# Fitting an antibody to the acidic face of an archaeal histone

Midway along a helix of this archaeal histone sits a glutamate that the antibody's third heavy-chain loop meets with both backbone and side chains. More glutamates flank it, making the whole face strongly acidic.

The histone target: MVELPIAAVDRIIRKAGGQRVSENAAEELAEILEEKGLEIASEAAELSEHAGRKTVRDEDIRLADRRK

The starting antibody Fv: VH: QVQLQQSGAELMKPGASVKISCKATGYTFTRRWMAWVKQRPGHGLEWIGEIDPSNGYTNYNEKFKGKATFTADTSSNTAYMQLSSLTSEDSAVYYCARFSPSGRYLAYWGQGTTLTVSS VL: DIQMTQTTSSLSASLGDRVTISCRASQDISKYLNWYQQKPDGTVKLLIYYARILASGVPSRFSGSGSGTDYSLTISNLEQEDIATYFCQQRYGNPATFGGGTKLEIK

Here is the predicted structure of the unmutated complex.
Amino acid sequence: MVELPIAAVDRIIRKAGGQRVSENAAEELAEILEEKGLEIASEAAELSEHAGRKTVRDEDIRLADRRK
Amino acid sequence: QVQLQQSGAELMKPGASVKISCKATGYTFTRRWMAWVKQRPGHGLEWIGEIDPSNGYTNYNEKFKGKATFTADTSSNTAYMQLSSLTSEDSAVYYCARFSPSGRYLAYWGQGTTLTVSS
Amino acid sequence: DIQMTQTTSSLSASLGDRVTISCRASQDISKYLNWYQQKPDGTVKLLIYYARILASGVPSRFSGSGSGTDYSLTISNLEQEDIATYFCQQRYGNPATFGGGTKLEIK
Repeated sequence: MVELPIAAVDRIIRKAGGQRVSENAAEELAEILEEKGLEIASEAAELSEHAGRKTVRDEDIRLADRRK
Repeated sequence: QVQLQQSGAELMKPGASVKISCKATGYTFTRRWMAWVKQRPGHGLEWIGEIDPSNGYTNYNEKFKGKATFTADTSSNTAYMQLSSLTSEDSAVYYCARFSPSGRYLAYWGQGTTLTVSS
Repeated sequence: DIQMTQTTSSLSASLGDRVTISCRASQDISKYLNWYQQKPDGTVKLLIYYARILASGVPSRFSGSGSGTDYSLTISNLEQEDIATYFCQQRYGNPATFGGGTKLEIK
């Protein structure tokens, strides 16, 4: 099940190149982005736990992204 | 719901070939790679290889090159694995499984197909 | 090839117990470590991917942890339906490889 709105992902593709976008392209990118997002979020959650926090902060996301 | 339905059990003689099918429903067949996995009794799982149904591209574990051949029929949404020159070492349960988008894990598995090779 | 080792091949526990299954990789696999459950009837399903992300529909009593070469699967509050063999698997390198499995029995 895709959580990201397909229309938002469609807009991302259009912004990157201005090209025509198939519905399948936006759906495909949405699934890829969700998987990558979960990996980054999992790393960030682990970082917050190590810091003794129950809240994931933007700094955890930035650090998780850099380590990937 | 994603489902992978495999063909039934096979009893084969040494030297023969067999073709195991895996019919996919509940998703767009050409959008995801399909893997094949072997499990011998009392042994772990072995990755045999994978196929991209959209273009027929394959990656084989070197151990299974020459033994296994993958094909995909997009008109029937069915992946196939052929095993050639069968020996008793090929007696196992074989699974098809569909990859995640990234190819990092096997999100859905078929029910398995038991192959018995005996003289 | 990256070798995956599950040193415990068989494990017995009581209902309600907390059990931990270990998996070790022969090299750093950067958390690209998955856990699969194989029921006695042969049915296989994904439990956990990327070391700690629960697959959809998997009960929260399952959890994963680890990094580098050392990983584990923990089942809290063990239930009868958890009778199964548990396999770890890496997909950091090619070929993908599986641990030998840990069979969990309820005594």

Antibody residues are marked VH or VL and numbered sequentially along each chain, not by an antibody numbering scheme. Unmarked residues, such as that central glutamate, E35, belong to the histone. Each mutant is compared with its parent, the best design so far. All structures and outcomes here are computational predictions, and real binding may differ.

## 1. VH S100G and VL R52K

Pairing VH S100G with VL R52K weakens predicted binding. In the parent, VH S100 hydrogen-bonds to E35, while VL R52 bonds to the backbone of S42, rests against E46 and forms a salt bridge with E49. Glycine has no hydroxyl, and lysine keeps the charge but offers fewer hydrogen bonds. Either loss could matter, and the mutant's placement is too uncertain to tell.

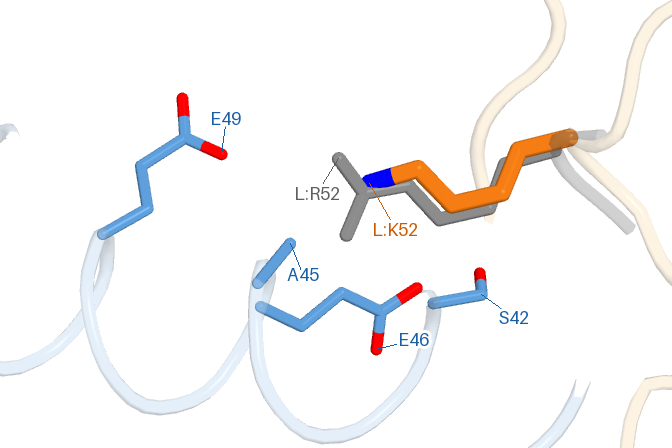
VL R52K near S42, E46 and E49, with the old side chain in gray, the new one in orange and target residues in blue. In every panel, a dashed line is a polar contact in that particular model; the discussion ignores those that don't recur across predictions.

## 2. VL Y50H

With VL Y50H, predicted binding is weaker. The tyrosine lies against E39 and E43 and hydrogen-bonds to E43 and K68. The shorter histidine probably cannot span these partners, though its own contacts are unresolved.

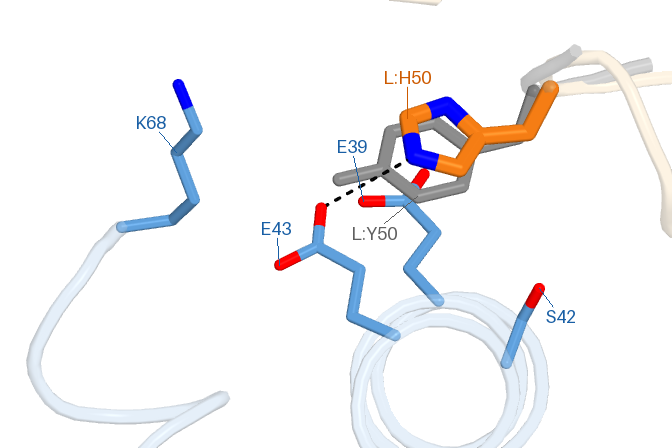
VL Y50H beside E39, S42, E43 and K68.

## 3. VL K31I and VL I53A

Predicted binding is far weaker after VL K31I and VL I53A. The lysine forms salt bridges with E43 and E46, and the isoleucine sits against L38 and S42. The mutant, which has no reliable bound arrangement, gives up charge and hydrophobic bulk together, so neither can be blamed alone.

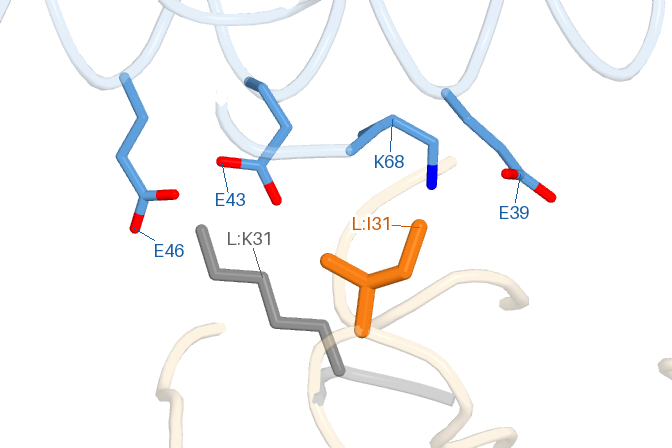
VL K31I, overlaid on the parent's pose, with E39, E43, E46 and K68.

## 4. VH R32Y and VL Y50D

VH R32Y and VL Y50D together make modelled binding much weaker. The first removes the charge that pairs with E28 and E31. The second replaces an aromatic ring with an acid beside E39 and E43. Lost attraction and new repulsion are both plausible, but no dependable structure confirms them.

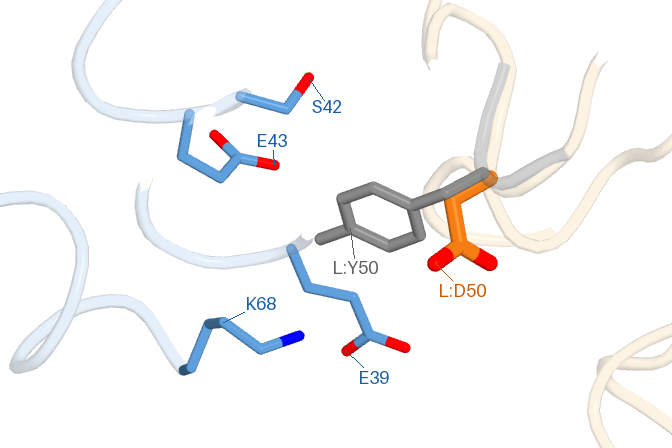
VL Y50D, superimposed on the parent's pose, among E39, S42, E43 and K68.

## 5. VH R32H

On its own, VH R32H gives weaker predicted binding. Histidine is shorter than arginine and mostly uncharged at neutral pH. Where it settles is unclear, but it is unlikely to sustain the salt bridges to E28 and E31.

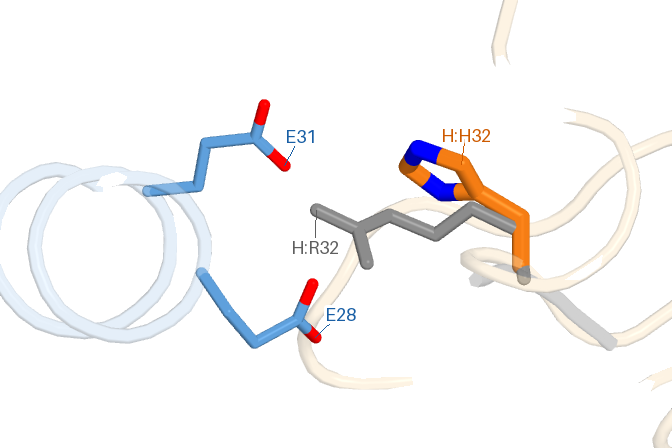
VH R32H next to E28 and E31.

## 6. VL Y50H and VL I53Y

The mutant carrying VL Y50H and VL I53Y is expected to bind far more weakly. The drop exceeds that of VL Y50H alone, suggesting that VL I53Y adds a cost here. A tyrosine may be too bulky for the spot against L38 and S42, although the complex cannot be modelled with confidence.

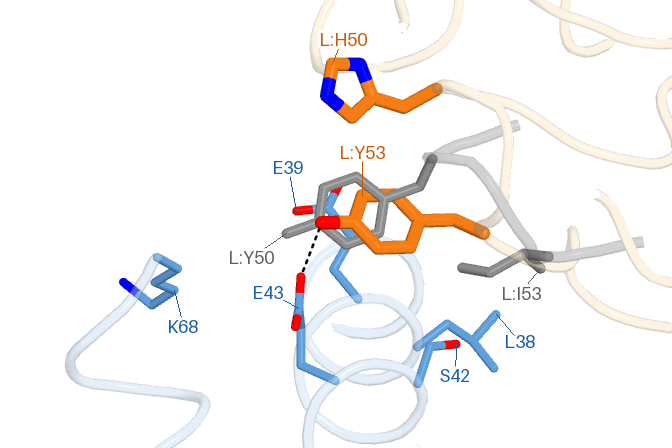
VL I53Y and VL Y50H with L38, E39, S42, E43 and K68.

## 7. VL K31Y

VL K31Y leaves predicted binding much weaker. The new contacts are uncertain, but a neutral ring cannot replace the lysine's salt bridges to E43 and E46. Along with mutant 3, this suggests that the position needs a positive charge. The starting design remains the parent.

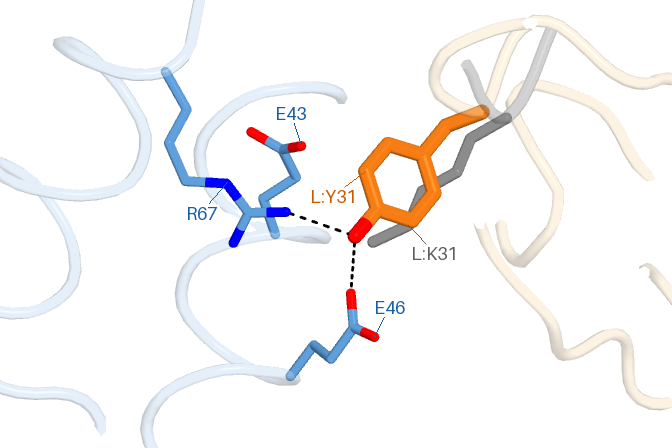
VL K31Y near E43, E46 and R67.

## 8. VH S102V

With VH S102V, predicted binding is stronger. Serine bonds to E35 through both its side chain and its backbone. Valine keeps the backbone bond and nestles against I32, E35 and K36, so the added nonpolar contact seems to outweigh the lost hydroxyl.

Nearby, VH P101 now touches I32 and VH R104 gains a salt bridge to E39, while VL Y50 loses its packing against E43 and its bond to K68. This mutant becomes the parent.

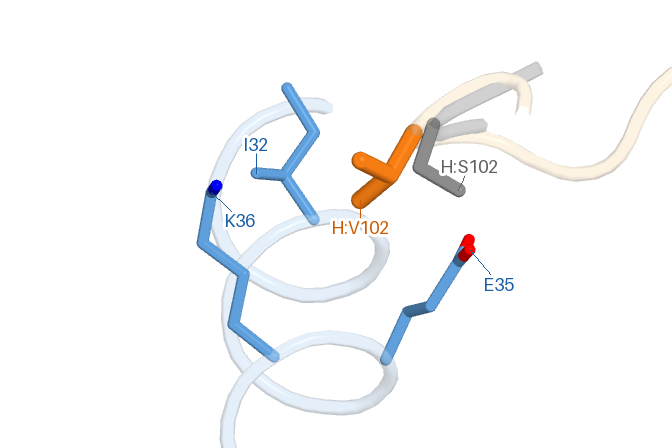
VH S102V beside I32, E35 and K36.

## 9. VH S100R and VH R104H

Combining VH S100R and VH R104H weakens computed binding. The new arginine trades serine's hydrogen bond for salt bridges with E31 and E35, and VH Y105 gains a bond to E35. However, the histidine lets go of E39, VH R32 loses its bridge to E28, and VH R31 and VH P101 lose some packing. These losses may outweigh the gains, so even on an acidic surface new salt bridges are no guarantee.

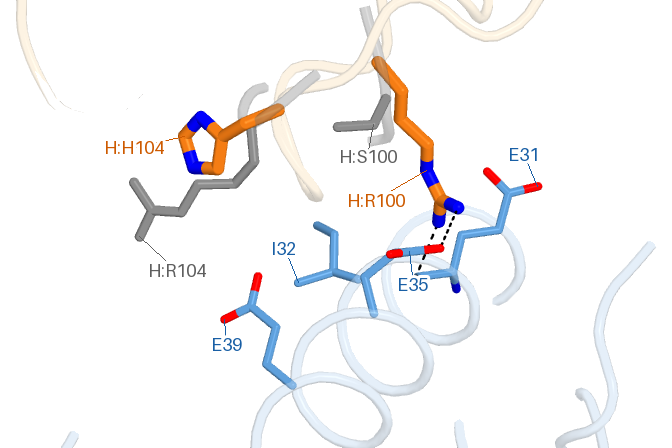
VH S100R and VH R104H with E31, I32, E35 and E39.

## 10. VH V102R and VH Y105F

Predicted binding grows stronger with VH V102R and VH Y105F. Arginine preserves valine's packing and backbone bond, and it forms a salt bridge with E39 as VH R104 gives up its own. Its long chain appears to supply both nonpolar contact and charge, despite lying near the positive K36.

Phenylalanine leans on E35 as tyrosine does in the parent. VL Y32 gains packing against E39, and VL Y50 regains it against E43. The two mutations' shares cannot be separated, and both carry forward.

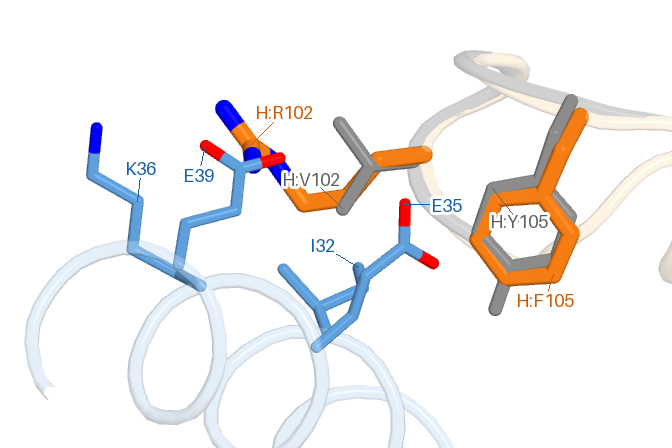
VH V102R and VH Y105F among I32, E35, K36 and E39.

## 11. VH R102P

VH R102P makes predicted binding far weaker. No trustworthy bound structure emerges, but proline lacks both the charge to pair with E39 and a backbone NH to donate to E35. Its rigid ring may also distort the loop.

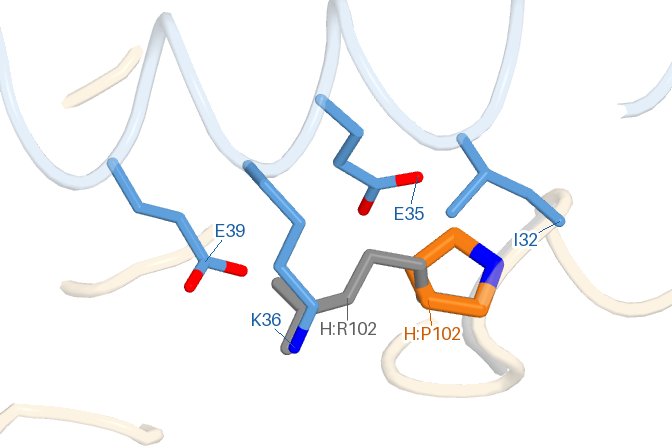
VH R102P near I32, E35, K36 and E39.

## 12. VL Y32N and VL Y50A

Modelled binding is weaker once VL Y32N and VL Y50A are introduced. In the parent, both rings press against E39, with VL Y32 hydrogen-bonding to it and VL Y50 to E43 and K68. Asparagine makes no lasting contact and alanine only grazes E39, so the smaller side chains seem to lack the reach.

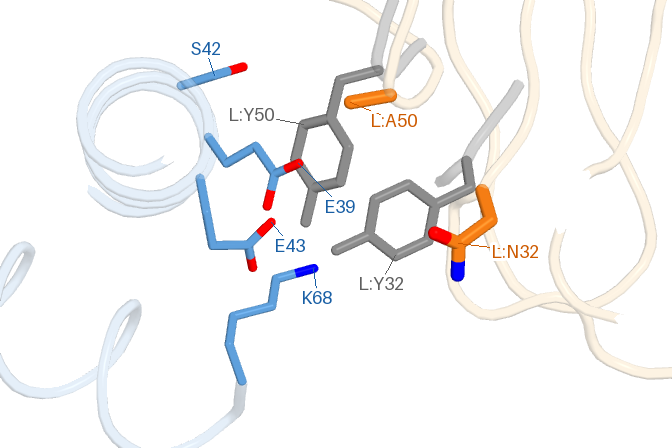
VL Y50A and VL Y32N beside E39, S42, E43 and K68.

## 13. VL Y49F and VL P95T

Together, VL Y49F and VL P95T strengthen predicted binding. The framework residue at VL 49 just brushes L38 before and after, and neither residue at VL 95 holds a steady contact with the histone. The contacts do not explain the gain. Both mutations pass into the new parent.

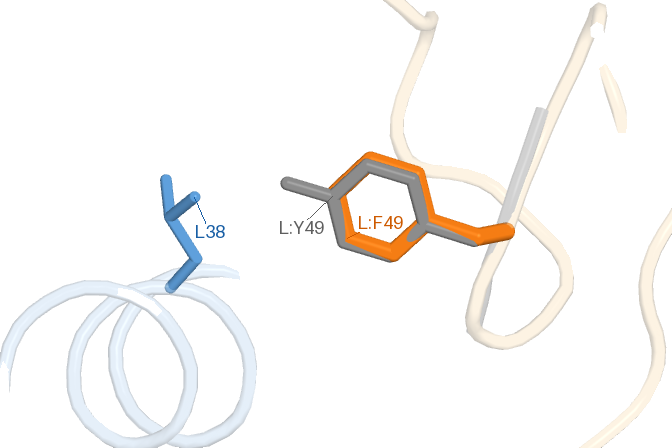
VL Y49F next to L38.

## 14. VH S100L and VH R102E

VH S100L with VH R102E yields much weaker predicted binding. Leucine cannot make serine's hydrogen bond to E35, and glutamate reverses the charge beside E35 and E39. Repulsion is a likely contributor, but the mutations come together and their geometry is unresolved.

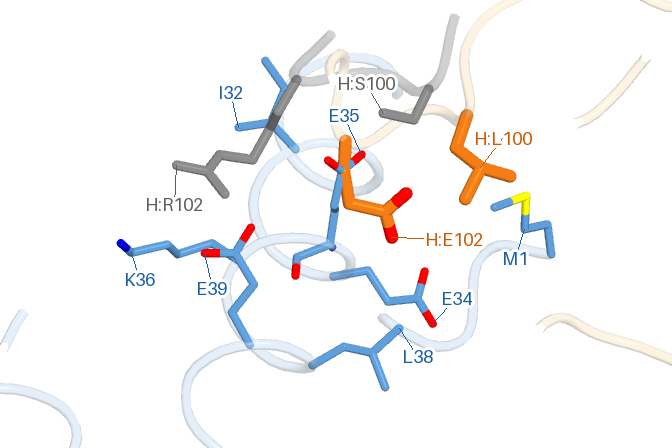
VH R102E and VH S100L, laid over the parent's pose, with I32, E35, K36, L38 and E39.

## 15. VL R52Q

After VL R52Q, binding is predicted to be weaker. Glutamine still hydrogen-bonds to S42, but the packing against E46 and the salt bridge to E49 are gone. Since lysine here also belongs to a mutant with weaker predicted binding, arginine's reach and shape may count alongside its charge.

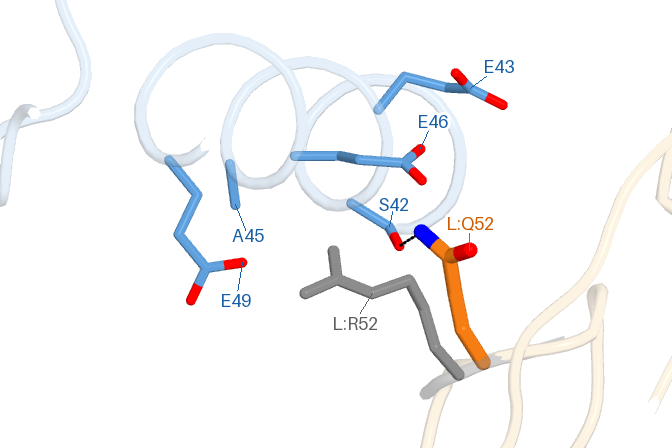
VL R52Q among S42, E43, A45, E46 and E49.

## What this histone wants from a binder

The best design is mutant 13, which differs from the start by VH S102R, VH Y105F, VL Y49F and VL P95T. Its predicted binding is far stronger than the starting design's, and its interface is modelled with moderate confidence.

Its sequence: VH: QVQLQQSGAELMKPGASVKISCKATGYTFTRRWMAWVKQRPGHGLEWIGEIDPSNGYTNYNEKFKGKATFTADTSSNTAYMQLSSLTSEDSAVYYCARFSPRGRFLAYWGQGTTLTVSS VL: DIQMTQTTSSLSASLGDRVTISCRASQDISKYLNWYQQKPDGTVKLLIFYARILASGVPSRFSGSGSGTDYSLTISNLEQEDIATYFCQQRYGNTATFGGGTKLEIK

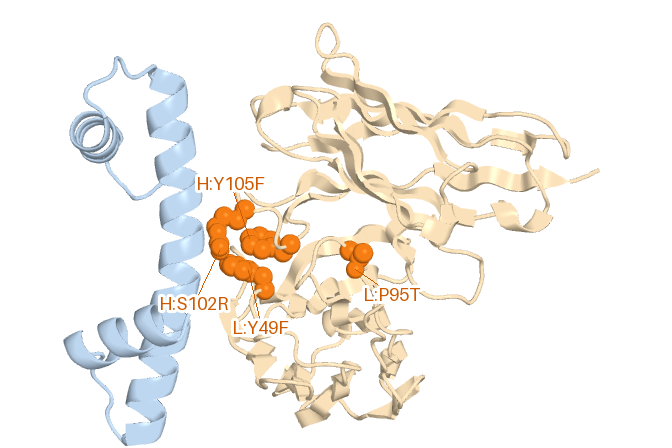
The final complex, with the histone in pale blue, the antibody in pale orange and side chains that differ from the start as orange spheres.

The predictions favor positive side chains spread along the acidic helix: VH R31 and VH R32 at the patch of E27, E28 and E31, VL K31 at E43 and E46, and VL R52 at E49. In the center, they favor serine at VH 100 bonding to E35, and a residue at VH 102 that keeps its backbone bond while packing against I32 and K36. Valine does this, and arginine also reaches E39. Tyrosines at VL 32 and VL 50 around E39, an aromatic ring at VH 105 and isoleucine at VL 53 against L38 complete the surface.

The changes they disfavor include neutralizing VH R32, VL K31 or VL R52, shortening the contacting VL tyrosines and putting proline at VH 102. Acids facing the glutamates and resizing VL I53 also look unfavorable, though that evidence comes only from paired mutations.